Mutating a minibinder against a Fibrobacter pentapeptide repeat protein

The starting design is an 86-residue helical minibinder, set against a pentapeptide repeat-containing protein from Fibrobacter. All structures and effects on binding described here are computed, and none is an experimental observation.

Target sequence: MAPGKYIGQVFTEKVEICEGESTFENCVFEEGVLVKGNTKSHFLSGEFPSASFKACSFRGENEPSVSLWHFAQCSFVNCQMFSENCVTLRIDAGAHGTFNNCKIDYTKCAAAIMIEASGDFENCSFRCSGDVVGELSALPVYFDANNKERTRFVNNTLNGERL

Starting binder: MKLEEFVEFIKERMSGLSENQRKMVEMVLDLFEIYQENVGDDPDEVEEILRDYLRNEAGFSEETIEIYLIFVKDLVEIYEELVENE

The binder meets the target with helices 1, 2 and 4 and the loop after helix 1. Its Met14, Leu17, Met24, Val25, Phe71 and Leu75 cover an aromatic patch formed by target Phe43, Phe48 and Phe71. One end of helix 4 lies by target Arg90, Asp92 and Ile115, and the other by target Lys40 and Leu44. This design is the first running best, and each candidate is made from the running best and compared with it.

Candidate 1. Q21F replaces a helix 2 glutamine that rests on target Phe71 and Gly94 and hydrogen-bonds to Gln73 and the Gly94 backbone. The mutation is predicted to impair binding and is dropped. The complex cannot be modelled with confidence, so the new contacts are unknown. A phenyl ring cannot make the amide's hydrogen bonds, which may account for the loss.

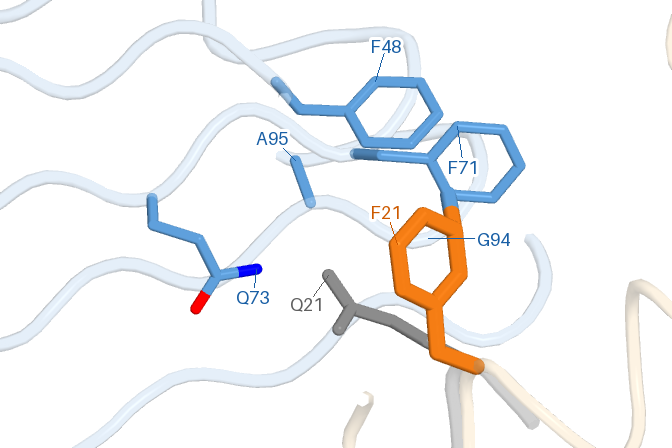
Q21F beside target Phe71, Gln73 and Gly94, with the old side chain in gray, the new one in orange and target residues in blue. Here and below, any dashes link polar atoms that lie close in one sampled model; the discussion ignores those that don't recur across predictions.

Candidate 2. E63Y changes a helix 4 glutamate that forms a salt bridge with target Arg90 but sits close to the like-charged Asp92. This is expected to help, and the candidate becomes the running best. Tyr63 hydrogen-bonds to both residues and lies against target Asp92, Met114 and Ile115. The likely benefit is relief of charge repulsion together with added packing. Elsewhere, binder Asn20 and Lys23 engage target Glu116, while binder Gln21 and Tyr68 lose their hydrogen bonds to Gln73 and Glu116, respectively.

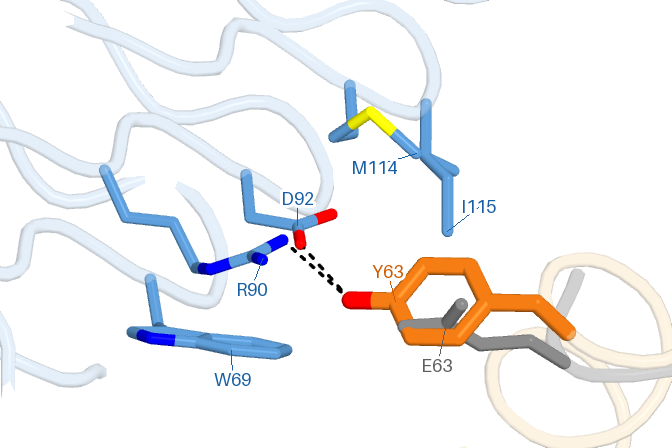
E63Y with target Arg90, Asp92, Met114 and Ile115.

Candidate 3. F71Y adds a hydroxyl to the binder's helix 4 phenylalanine, which sits among target Thr39, Phe43, His70 and Phe71. The candidate is superior by the score, so Tyr71 is carried forward with Tyr63. The ring keeps all of these neighbours and gains a hydrogen bond to His70, though binder Met24 loses touch with target Ile115. The gain probably comes from adding a polar contact while preserving the aromatic fit.

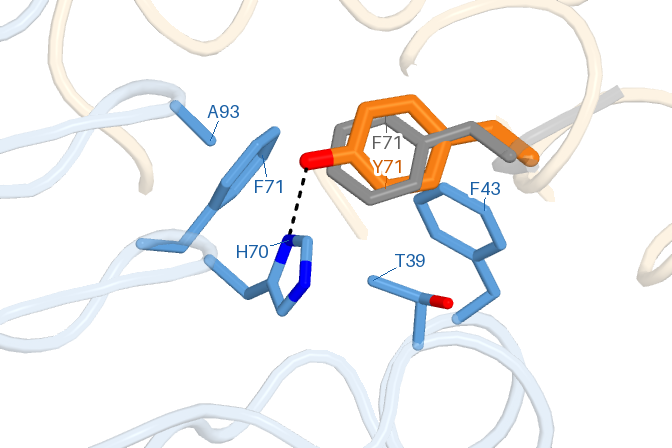
Binder F71Y among target Thr39, Phe43, His70 and Phe71.

Candidate 4. E81D shortens a glutamate, late in helix 4, that pairs with target Lys40. The change is predicted to be neutral, and the running best stands. Asp81 makes no lasting contact with the target, which suggests that this peripheral salt bridge contributes little.

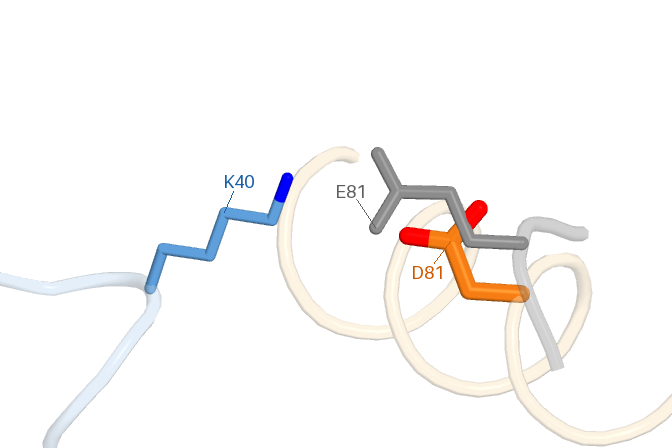
E81D near target Lys40.

Candidate 5. I67S puts a small polar residue in place of a helix 4 isoleucine lying against target Ile115. It is predicted to be strongly deleterious and is discarded. Ser67 still touches Ile115, but binder Leu17 parts from target Phe71. Serine probably cannot reproduce the close nonpolar fit of the branched side chain.

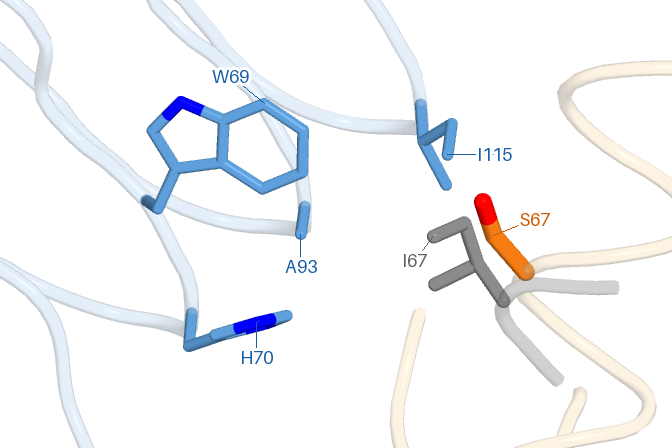
I67S with target Trp69, His70, Ala93 and Ile115.

Candidate 6. E81Y exchanges the glutamate paired with target Lys40 for an aromatic residue. The candidate is about level by the score and is not adopted. Tyr81, like Asp81, finds no stable partner, so neither charge nor size seems to matter much here.

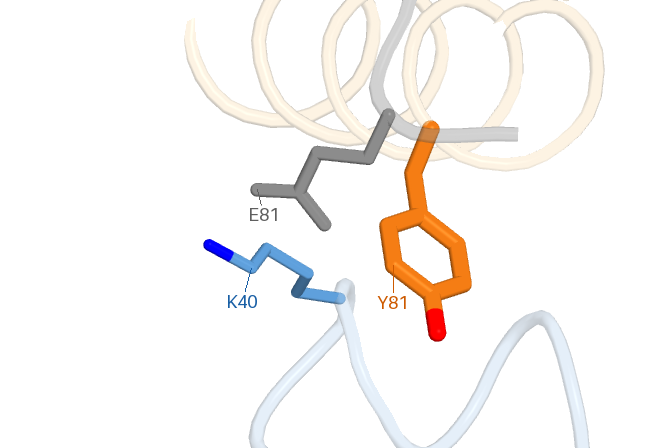
E81Y near target Lys40.

Candidate 7. Q21E turns the amide of binder Gln21, which contacts target Phe71 and hydrogen-bonds to the Gly94 backbone, into a carboxylate. This is expected to hurt badly, and Gln21 stays. Glu21 touches Phe71 and Gly94 and hydrogen-bonds to Gln73, but the backbone bond is gone. Glutamate, like phenylalanine, has no side-chain donor to offer a backbone carbonyl, and partly burying its charge may add to the cost.

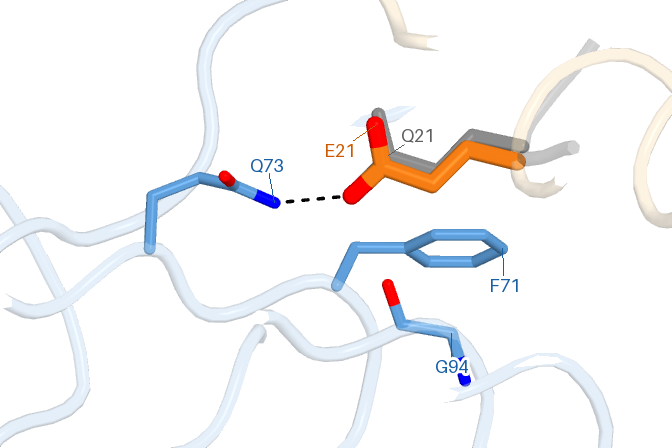
Q21E beside target Phe71, Gln73 and Gly94.

Candidate 8. M24Q alters a helix 2 methionine nestled among target Phe71, Ala93 and Glu116. The candidate is far inferior by the score and is set aside. No reliable bound arrangement emerges, so there are no new contacts to inspect. Since the two side chains are similar in length, the likely problem is a polar amide in a largely nonpolar spot.

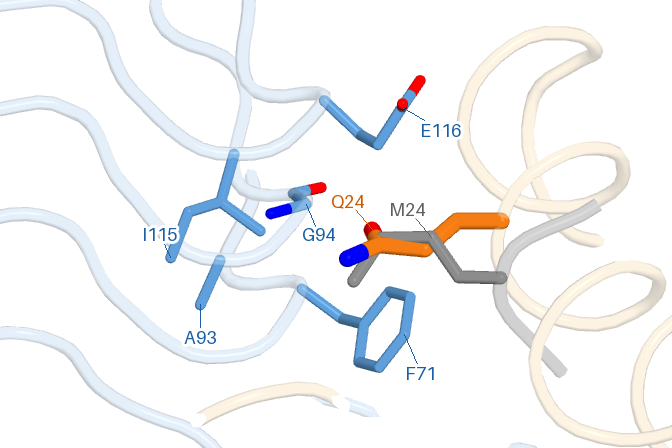
M24Q with target Phe71, Ala93, Ile115 and Glu116.

Candidate 9. E77A trims a helix 4 glutamate that leans on target Lys40 and forms a salt bridge with it. The mutation is predicted to leave binding about unchanged and is not kept. Ala77 only grazes Lys40, and binder Tyr63 no longer packs against target Asp92. This ion pair also appears dispensable on its own, perhaps because it is exposed to water.

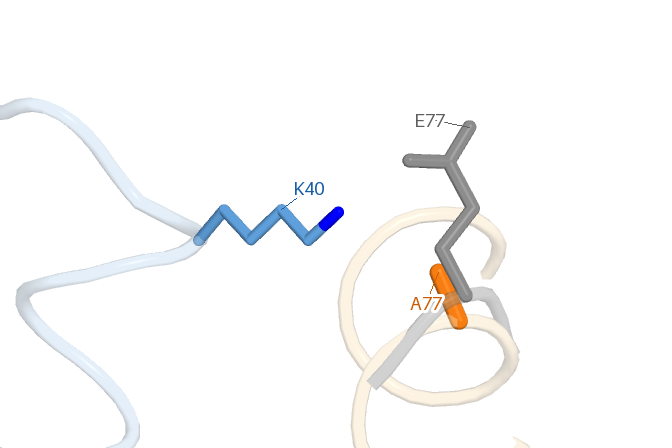
E77A near target Lys40.

Candidate 10. I78S makes a helix 4 residue smaller and polar where it contacts target Lys40 and Leu44. It is predicted to improve binding and joins the two tyrosines in the running best. Ser78 retains only the Leu44 contact, but binder Phe6 and Ile10 now reach Leu44 too, and binder Met24 regains target Ile115. Removing bulk may let helix 1 settle closer to the target.

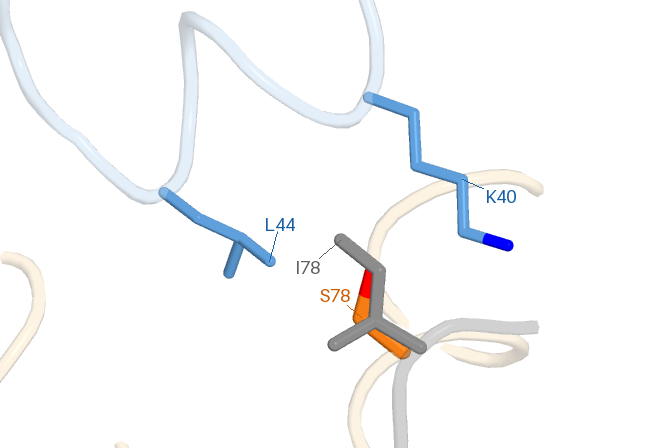
I78S beside target Lys40 and Leu44.

Candidate 11. I67M offers a longer, unbranched nonpolar side chain where binder Ile67 meets target Ile115. The change is expected to hurt, so isoleucine remains. Met67 reaches target Trp69, His70 and Ala93 as well as Ile115. However, binder Tyr71 loses its packing against target His70 and Phe71, and binder Met24 leaves Ile115. Taken with the serine result, this suggests that the site needs isoleucine's shape, and that extra reach disturbs the neighbours.

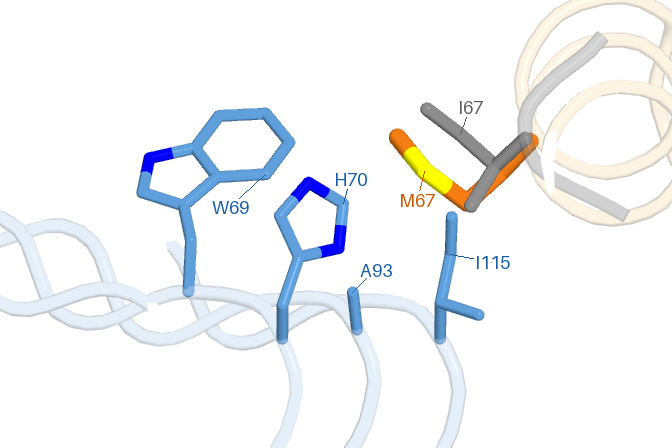
I67M with target Trp69, His70, Ala93 and Ile115.

Candidate 12. Q21Y places a phenol where binder Gln21 touches target Phe71 and Gly94 and bonds to the Gly94 backbone. It is predicted to impair binding severely and is rejected. Tyr21 contacts only Phe71. Binder Asn20 gains a hydrogen bond to target Ser118, but binder Leu17 and Val25 lose target Phe71, and binder Ile10 loses Leu44. Tyrosine has a donor, yet its ring is probably too bulky to position it as glutamine does.

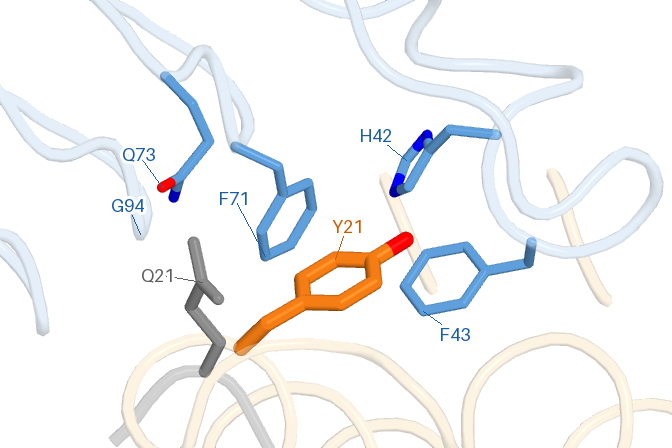
Q21Y with target Phe43, Phe71, Gln73 and Gly94.

Candidate 13. R13K keeps the positive charge of a helix 1 arginine resting on target Ser45. The candidate is inferior by the score and goes no further. Lys13 still meets Ser45, so the local contacts do not explain the result. Farther off, binder Val25 and Leu75 lose target Phe43, and binder Tyr71 loses target Phe71, hinting at a shift across the aromatic patch.

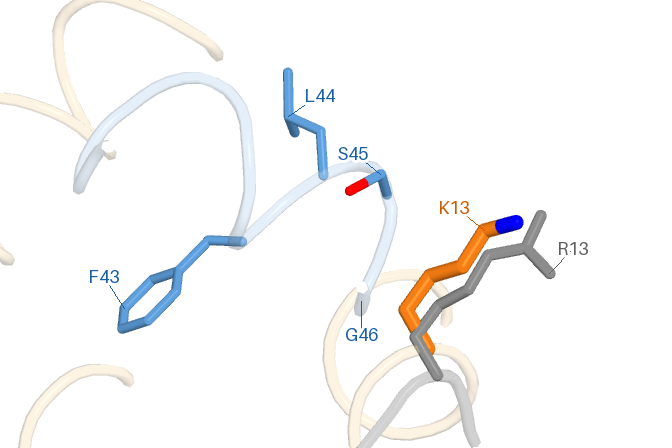
R13K beside target Phe43, Leu44, Ser45 and Gly46.

Candidate 14. N20S shortens a helix 2 asparagine that lies against target Glu116 and Arg150 and hydrogen-bonds to the Glu116 backbone. The mutation is predicted to be deleterious, and Asn20 is retained. Ser20 touches both residues but lacks the hydrogen bond, probably because it is too short. Binder Tyr71 also comes away from target Phe71, and binder Ser78 from Leu44.

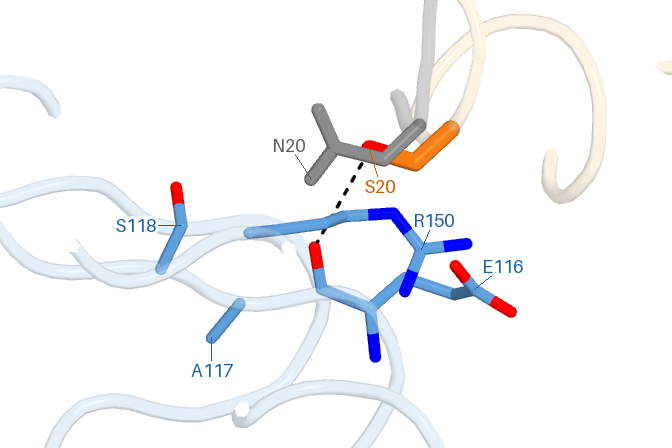
N20S with target Glu116, Ser118 and Arg150.

Candidate 15. I70E introduces a charge at a helix 4 isoleucine that touches target Thr39. This is expected to hurt, and the running best is unchanged. Glu70 has no persistent target contact, while binder Asp74 loses its packing on Thr39 and binder Val25 loses target Phe43. The isoleucine may help seat helix 4 through a small nonpolar contact that glutamate does not supply.

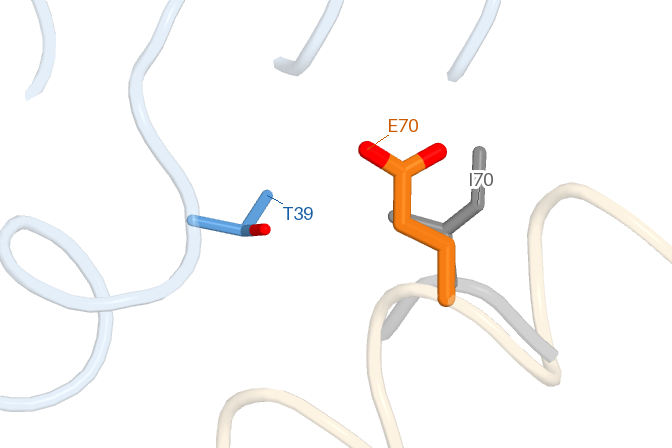
I70E near target Thr39.

The best design overall is candidate 10, carrying E63Y/F71Y/I78S. It is predicted to bind far better than the starting design, and its interface is modelled with confidence.

Final binder: MKLEEFVEFIKERMSGLSENQRKMVEMVLDLFEIYQENVGDDPDEVEEILRDYLRNEAGFSEYTIEIYLIYVKDLVESYEELVENE

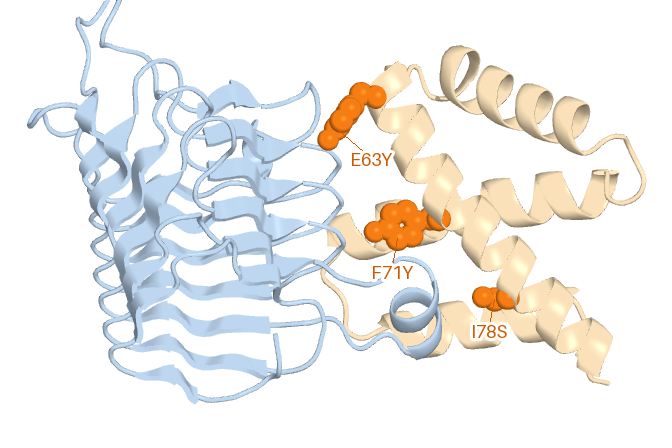
The final complex, with the target in pale blue, the binder in pale orange and the side chains that differ from the start as orange spheres.

For this target, the predictions favor a closely fitted nonpolar core over target Phe43, Phe71, Ala93 and Ile115. On the binder, that means methionine at 24, isoleucine at 67 and a tyrosine at 71 that also hydrogen-bonds to target His70. Around this core they favor the amides of binder Gln21 and Asn20, which bond to the target backbone at Gly94 and Glu116. They also favor a neutral tyrosine at 63 bridging target Arg90 and Asp92, a small serine at 78 beside target Leu44, and keeping binder Arg13 and Ile70.

The changes to avoid, by these predictions, are a ring or an acid at binder position 21, a polar residue at 24, a smaller or longer side chain at 67, a shorter one at 20 and an acid at 63 or 70. The salt bridges from binder positions 77 and 81 to target Lys40 each appear optional, although they were only removed one at a time.